# A nanobody against a TfoX/Sxy family protein

A methionine on a loop marks this site on a TfoX/Sxy family protein from an Actinomycetes bacterium, and the starting nanobody gathers several side chains around it. All structures and outcomes here come from computational prediction, and real binding may differ.

Target: MTDEPEAYRRLVEALLASDPAVSEAQMMGMPSLKLGSKMFGGLTGGHLVLRIGRGRAGELIESGRAKPFDPSGRDRPMKDWAMFPEPDDDWLALAEEAKGQTL

Starting nanobody: EVQLVESGGGLVQPGGSLRLSCAASGRTFSIFKSGWFRQAPGQEREFVALIIVSNGSTDYSDSAKGRFTISRDNAKNTVYLQMNSLKPEDTGVYFCAAVGVSRYLSEYWGQGTQVTVSS

Modelled complex:
Amino acid sequence: MTDEPEAYRRLVEALLASDPAVSEAQMMGMPSLKLGSKMFGGLTGGHLVLRIGRGRAGELIESGRAKPFDPSGRDRPMKDWAMFPEPDDDWLALAEEAKGQTL
Amino acid sequence: EVQLVESGGGLVQPGGSLRLSCAASGRTFSIFKSGWFRQAPGQEREFVALIIVSNGSTDYSDSAKGRFTISRDNAKNTVYLQMNSLKPEDTGVYFCAAVGVSRYLSEYWGQGTQVTVSS
């Protein structure tokens, strides 16, 4: 059993309340967020992952606010994504940004 | 085209063991995570176990913890579920699933293998 950070629960509830096109799903036990059919975020190993756009992901990673998201483990990070290992009050704002770029 | 094929199911007595295998065939792509789900008659499909390929992290349902072990052989592109101390409530069709990485993250499912735990 992996505990969900409270910050994740808060962002999910806020997104579901504000946008009917957002849905919550499980992708093989991974909590996931979709806009329509497109997965733009989720939680893996207690870490938030977001499809936030190449430019913004690069800024966040360079500044140390995020880590690269490399789901294959073969040093081939997904350029449009970023991983946020520690819960932060900013998670909702970041998730809103990622949602806006999924349009 | 990717295809997941389960094997290793069967009939076993309570307290027994089974080892399920799931091989990916077809075009090879990067696997982010692999897992097992099961479905008993008249019930919804439920999570059993998963493994994250990049770091080997695992997660299990409450009913599987302590009895089942998921593992992966990357060279064979095969995921396994070792099921020990089986109970009649473990009976069901076991489905292999994977999240693959290509242009997008996509979910893939096998056709299932029957596990029956009965005296």

Numbering runs sequentially along each chain, not by an antibody scheme. That methionine is the target's Met28. Below, replaced residues are always the binder's, and the residues they touch are the target's. Each candidate is compared with the working design, the best so far.

## 1. V99R, V101I, L105I

In CDR3, Val99 packs against Met27 and Met28, Val101 against Pro71 and Met78, and Leu105 against Met39 and Trp81. After these replacements, the binder is predicted to bind more loosely. No reliable pose emerges; arginine's charge may sit poorly among methionines.

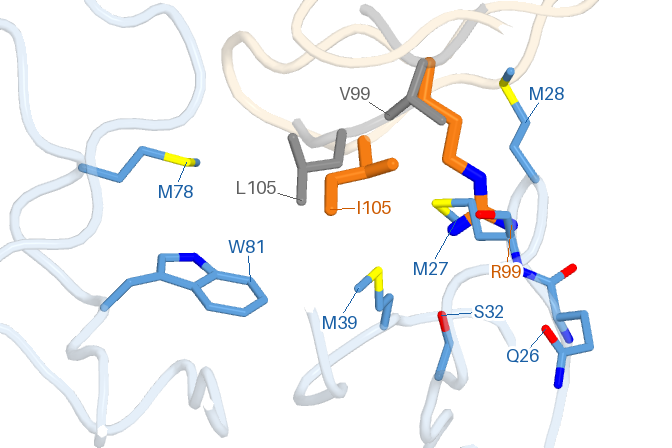
L105I and V99R overlaid on the earlier pose near Met27, Met28 and Met39, with old side chains gray, new ones orange and target residues blue. Each close-up shows one of several predicted models, with close polar atoms joined by dashes; the discussion ignores those that don't recur across predictions.

## 2. F32S, S34K, S54Y

In CDR1, Phe32 rests on Met30 and Pro71, and Ser34 grazes Met28; CDR2's Ser54 skims the loop from Asp70 to Gly73. The short version: worse predicted binding. The placement is uncertain, perhaps because serine cannot replace the ring's nonpolar surface.

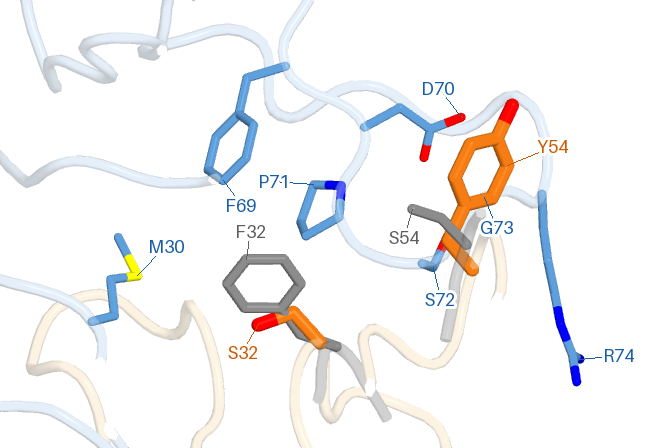
F32S and S54Y overlaid on the earlier pose near Met30, Pro71 and Ser72.

## 3. F32D, V101I, E107L

Phe32 and Val101 both meet Pro71, while CDR3's Glu107 touches Met27 and hydrogen-bonds to the Met28 backbone. Against the working design, this candidate is predicted to bind more weakly. It finds no convincing pose. Aspartate brings charge to a greasy patch, and leucine cannot keep the hydrogen bond; either could matter.

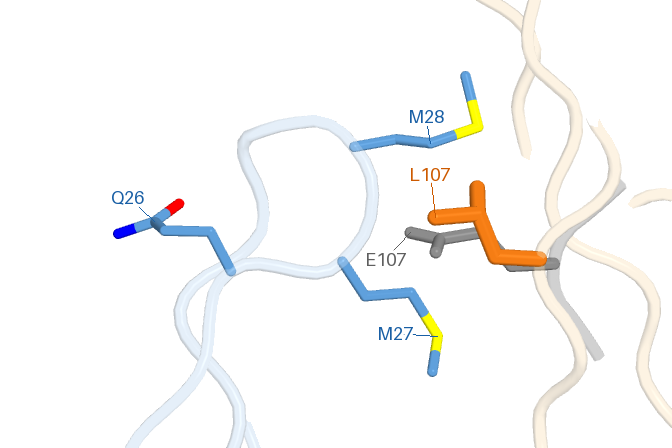
E107L overlaid on the earlier pose near Gln26, Met27 and Met28.

## 4. F32T, G35F, I52T

Phe32 covers Met30 and Pro71, CDR1's Gly35 brushes Met28, and CDR2's Ile52 has no stable partner. These replacements render the binder less potent in the prediction. The pose is again unresolved, and a polar residue at 32 is a recurring suspect.

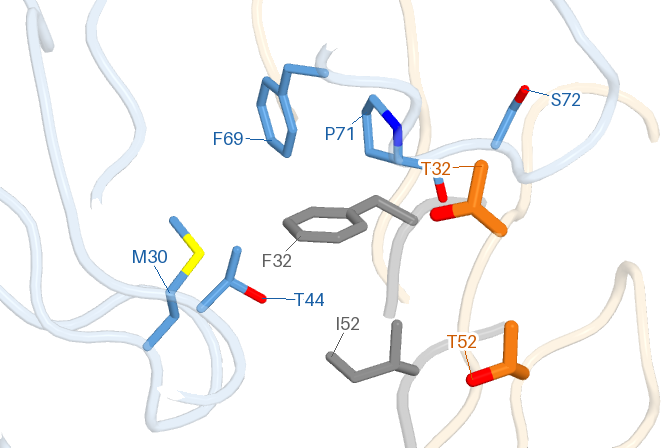
F32T and I52T near Met30, Phe69 and Pro71.

## 5. L50I, A97Y, V99F

CDR2's Leu50 grazes Met28, CDR3's Ala97 packs against it, and Val99 meets both Met27 and Met28. After these replacements, binding is expected to be looser. With no dependable pose, crowding of Met28 by two new rings remains a guess.

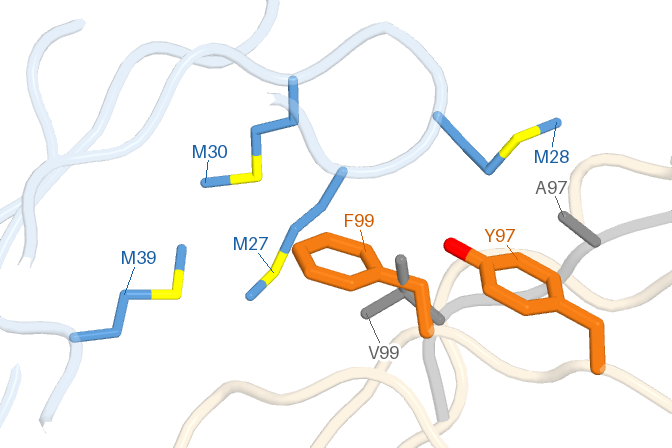
V99F and A97Y near Met27, Met28 and Met30.

## 6. R103E

Arg103, in CDR3, has no consistent target contact. In short: better predicted binding, and R103E enters the working design.

Glu103 only grazes Met78 and Trp81. Elsewhere, binder Lys33 gains a hydrogen bond to the Met28 backbone, and binder Leu105 trades Trp81 for Met27 and Phe69. Reversing the charge may relieve repulsion from the target's Arg51, though the contacts do not establish this.

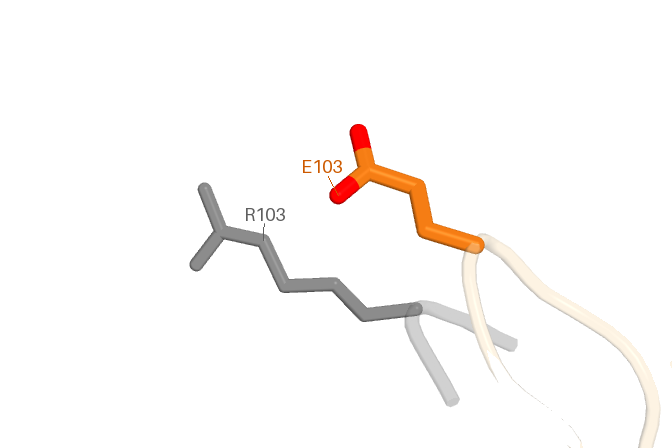
R103E, with no target residue close enough to draw.

## 7. F32K, L50W, E103M

Phe32 now leans on Pro71, Leu50 brushes Met28, and Glu103 skims Met78 and Trp81. Beside the working design, this candidate is expected to bind far more weakly. No credible pose appears. Putting lysine on a nonpolar patch and giving up the new negative charge are both plausible costs.

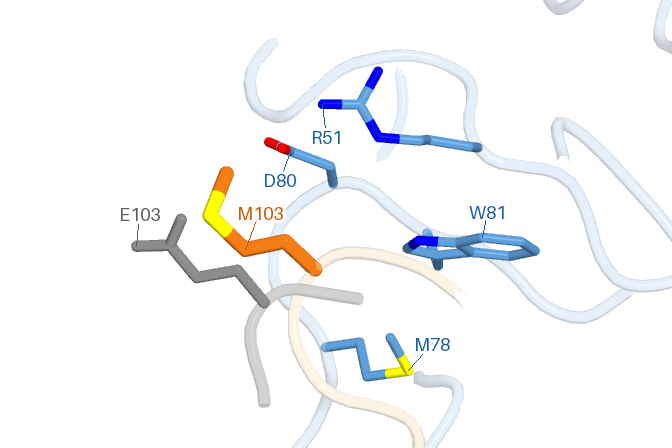
E103M overlaid on the earlier pose near Arg51, Met78 and Trp81.

## 8. S34F, A98V, V99M

Ser34 and CDR3's Ala98 lightly touch Met28, while Val99 packs against Met27 and Met28. These replacements leave predicted potency about the same, and the working design stays.

Phe34 and Val98 remain peripheral, and Met99 also reaches Met30. Binder Tyr104 gains Lys38 as binder Leu105 loses Met27. Position 99 apparently accepts a flexible nonpolar chain, but more contact need not mean improvement.

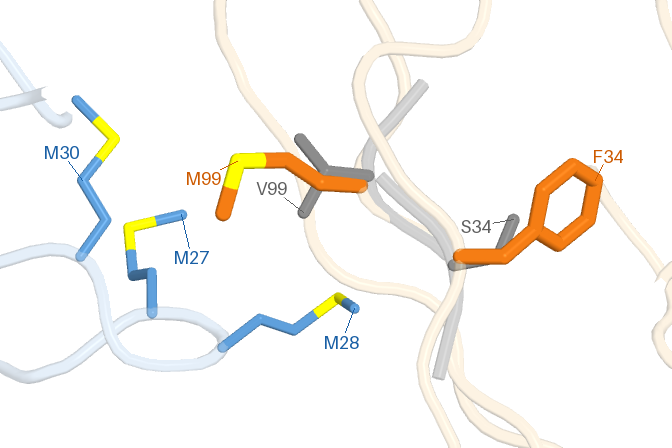
V99M and S34F near Met27, Met28 and Met30.

## 9. F32S, K33I, N55D

Phe32 rests on Pro71, CDR1's Lys33 packs against Met28 and bonds to its backbone, and CDR2's Asn55 has no steady partner. After these replacements, the binder is predicted to bind much more loosely. The pose is uncertain and no replacement is isolated, though every polar residue tried at 32 has accompanied a loss.

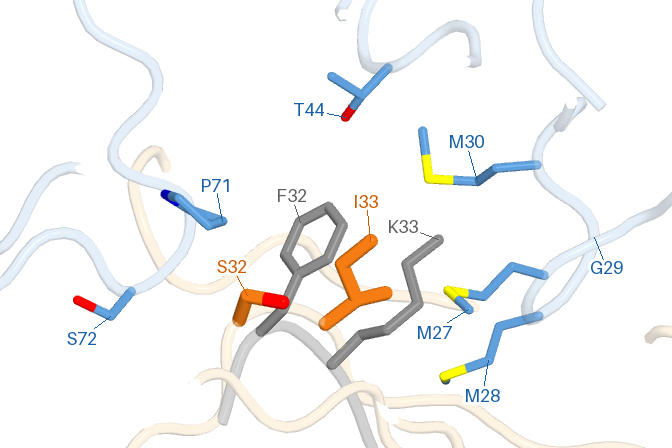
K33I and F32S near Met28, Met30 and Pro71.

## 10. F32M, L50W, V101L

Phe32 touches Pro71, Leu50 grazes Met28, and Val101 meets Pro71 and Met78. The short version: computed binding is worse.

Yet Met32 adds Met30, Thr44 and Phe69, and Leu101 adds Phe69 and Trp81, while Trp50 stays marginal. Binder Leu105 loses Phe69 and Met78 but regains Trp81. The contacts do not explain the decline.

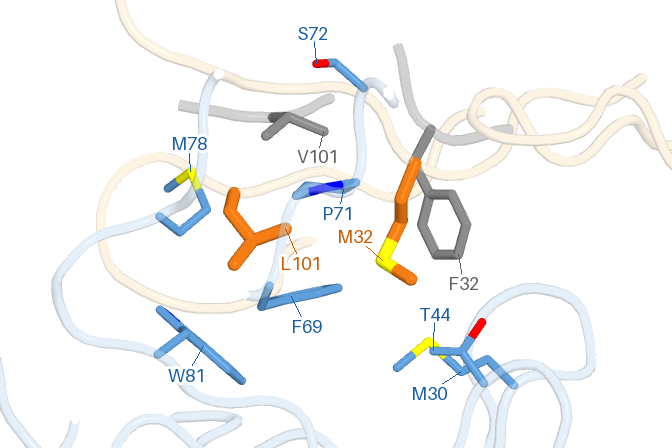
F32M and V101L near Phe69, Pro71 and Trp81.

## 11. L105Y

Leu105 nestles among Met27, Met30, Met39, Phe69 and Met78. Compared with the working design, the candidate is predicted to bind far more weakly. This lone replacement leaves no trustworthy pose, suggesting that the pocket fits leucine but not a longer, rigid ring with a hydroxyl.

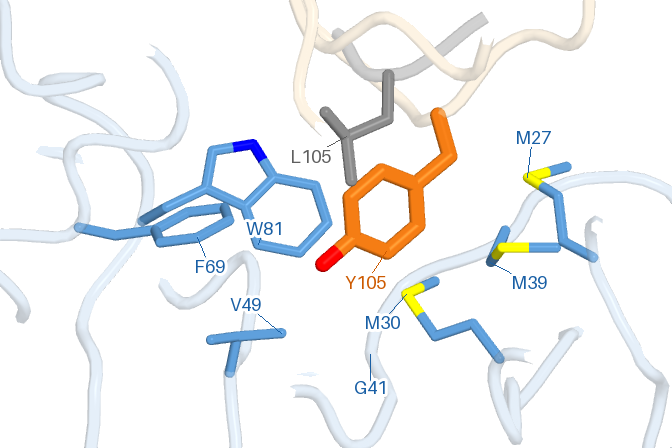
L105Y near Met27, Met30, Met39 and Phe69.

## 12. G35I

Gly35 makes only glancing contact with Met28. G35I renders the binder less potent, by prediction.

Ile35 does pack against Met28, and binder Phe32 gains Met30 and Phe69. However, the binder's Lys33 loses its packing on Met28, Val101 loses Pro71, and Leu105 loses Phe69. Filling this space probably disturbs the surrounding fit.

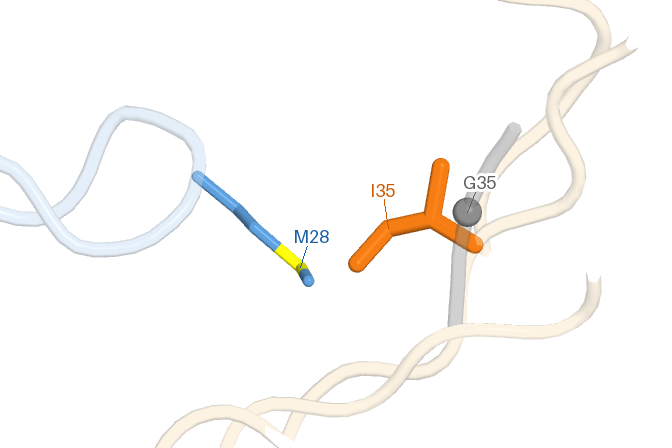
G35I beside Met28.

## 13. K33I, S34M, V53I

Lys33 packs against Met28 and bonds to its backbone, Ser34 brushes Met28, and CDR2's Val53 has no lasting contact. After these replacements, the binder is expected to bind tighter, and all three are kept.

Ile33 spans Met28 and Met30, Ile53 reaches Ser72, and Met34 stays peripheral. Binder Phe29 gains a backbone hydrogen bond to Ser72 and packing against Arg76 and Met78, although binder Leu105 loses Met30, Phe69 and Met78. The wider grip may explain the gain. K33I also appeared in candidate 9, so its companions evidently matter.

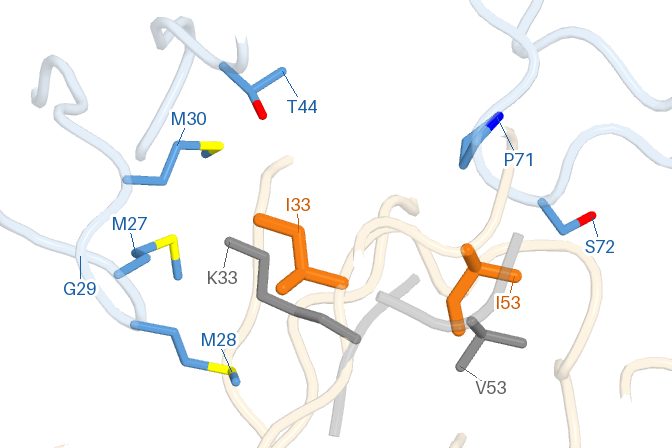
K33I and V53I near Met28, Met30 and Ser72.

## 14. F32L, S57R, S106T

Phe32 now contacts Met30, Thr44, Phe69 and Pro71; CDR2's Ser57 has no steady partner, and CDR3's Ser106 grazes Met27. In brief: worse predicted binding.

Leu32 keeps all but Thr44, Arg57 finds no partner, and Thr106 still grazes Met27. Binder Phe29 loses its hold on Ser72, Arg76 and Met78, which may outweigh gains elsewhere.

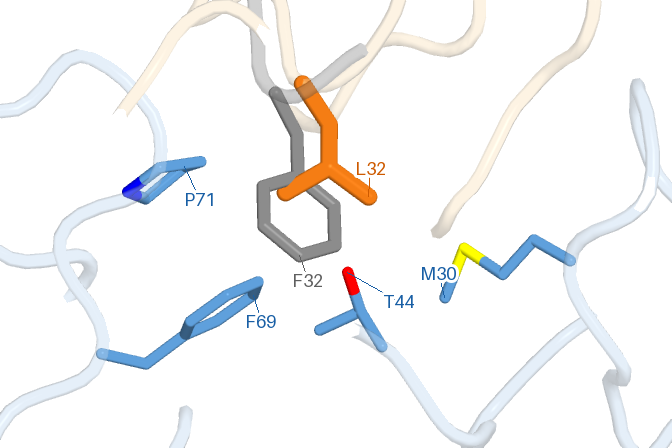
F32L near Met30, Thr44, Phe69 and Pro71.

## 15. S30R, F32L, I52Y

CDR1's Ser30 skims Pro71 and Met78, Phe32 contacts Met30, Thr44, Phe69 and Pro71, and Ile52 brushes Thr44. Against the working design, this candidate is predicted to bind tighter, and all three replacements carry forward.

Arg30 packs against Met78, perhaps through its long hydrocarbon stem, while Tyr52 only brushes Thr44. Leu32 makes the same contacts as in candidate 14, so the different outcomes probably reflect the accompanying replacements.

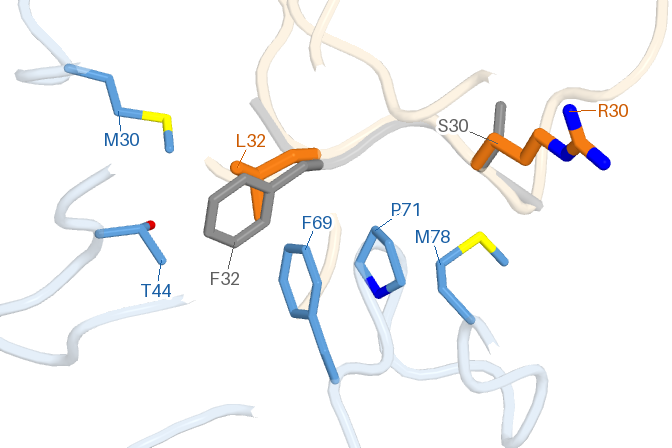
F32L and S30R near Met30, Phe69, Pro71 and Met78.

## 16. S106A

Ser106 lightly touches Met27. S106A renders the binder far less potent in the prediction.

Ala106 touches Met27 just as lightly. Binder Arg30 gains contacts, but binder Phe29 loses Ser72 and Arg76, and binder Leu50 loses Met28. Serine may help shape CDR3, a role that threonine in candidate 14 might also have missed.

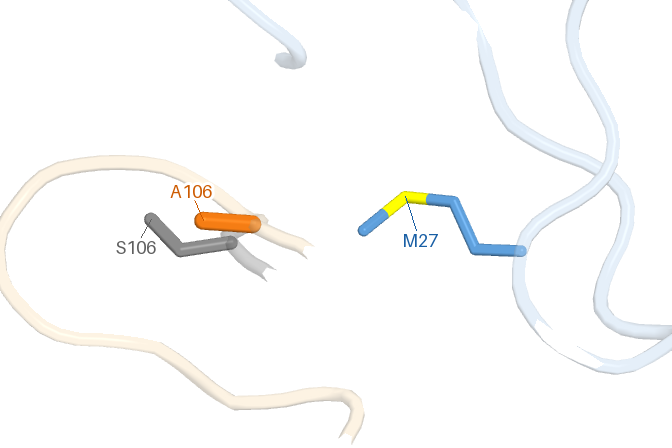
S106A beside Met27.

## 17. L32V, V99L, Y104K

Leu32 meets Met30, Phe69 and Pro71, and Val99 meets Met27 and Met28. CDR3's Tyr104 lies against Lys38, Met39, Phe40, Arg51 and Thr102. After these replacements, the binder is predicted to bind much more loosely.

The pose shifts. Leu99 keeps its partners, Val32 touches only Pro71 and Ser72, and Lys104 merely grazes Met78. Losing the ring and bringing positive charge toward the target's Lys38 and Arg51 is a plausible cause, though not isolated.

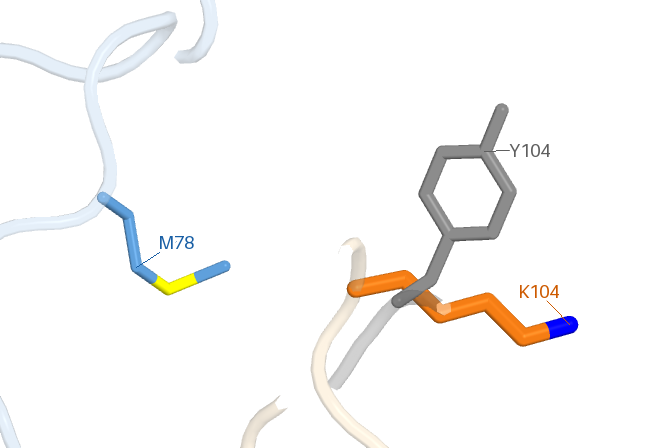
Y104K near Met78, with the old binder overlaid on the new pose.

## What this target wants

The best design is candidate 15, carrying S30R, F32L, K33I, S34M, I52Y, V53I and R103E. It is predicted to bind far better than the start, with a confidently modelled interface.

Final nanobody: EVQLVESGGGLVQPGGSLRLSCAASGRTFRILIMGWFRQAPGQEREFVALIYISNGSTDYSDSAKGRFTISRDNAKNTVYLQMNSLKPEDTGVYFCAAVGVSEYLSEYWGQGTQVTVSS

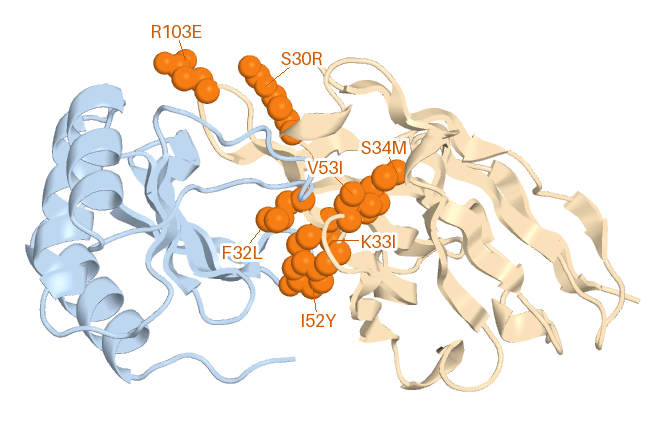
The final complex, with the target pale blue, the binder pale orange and side chains that differ from the start as orange spheres.

The predictions favor nonpolar cover for the target's methionines. The binder's Ile33, Phe37, Leu50, Ala97 and Val99 surround Met28, while its Leu105 packs against Met27, Met30, Met39 and Trp81 and pairs backbones with Met39. Phenylalanine or leucine at binder position 32, with valine at 101, covers Phe69 and Pro71.

Around this core, they favor an aromatic ring at binder position 104 and glutamate at 103, which in the final model forms a salt bridge with the target's Arg51. The binder's Phe29, Arg30 and Ile53 extend the grip along the target loop from Ser72 to Met78.

Single replacements argue against tyrosine at binder position 105, isoleucine at 35 and alanine at 106. Combined ones warn, less firmly, against polar or charged residues at 32, rings or charge at 99, and lysine at 104.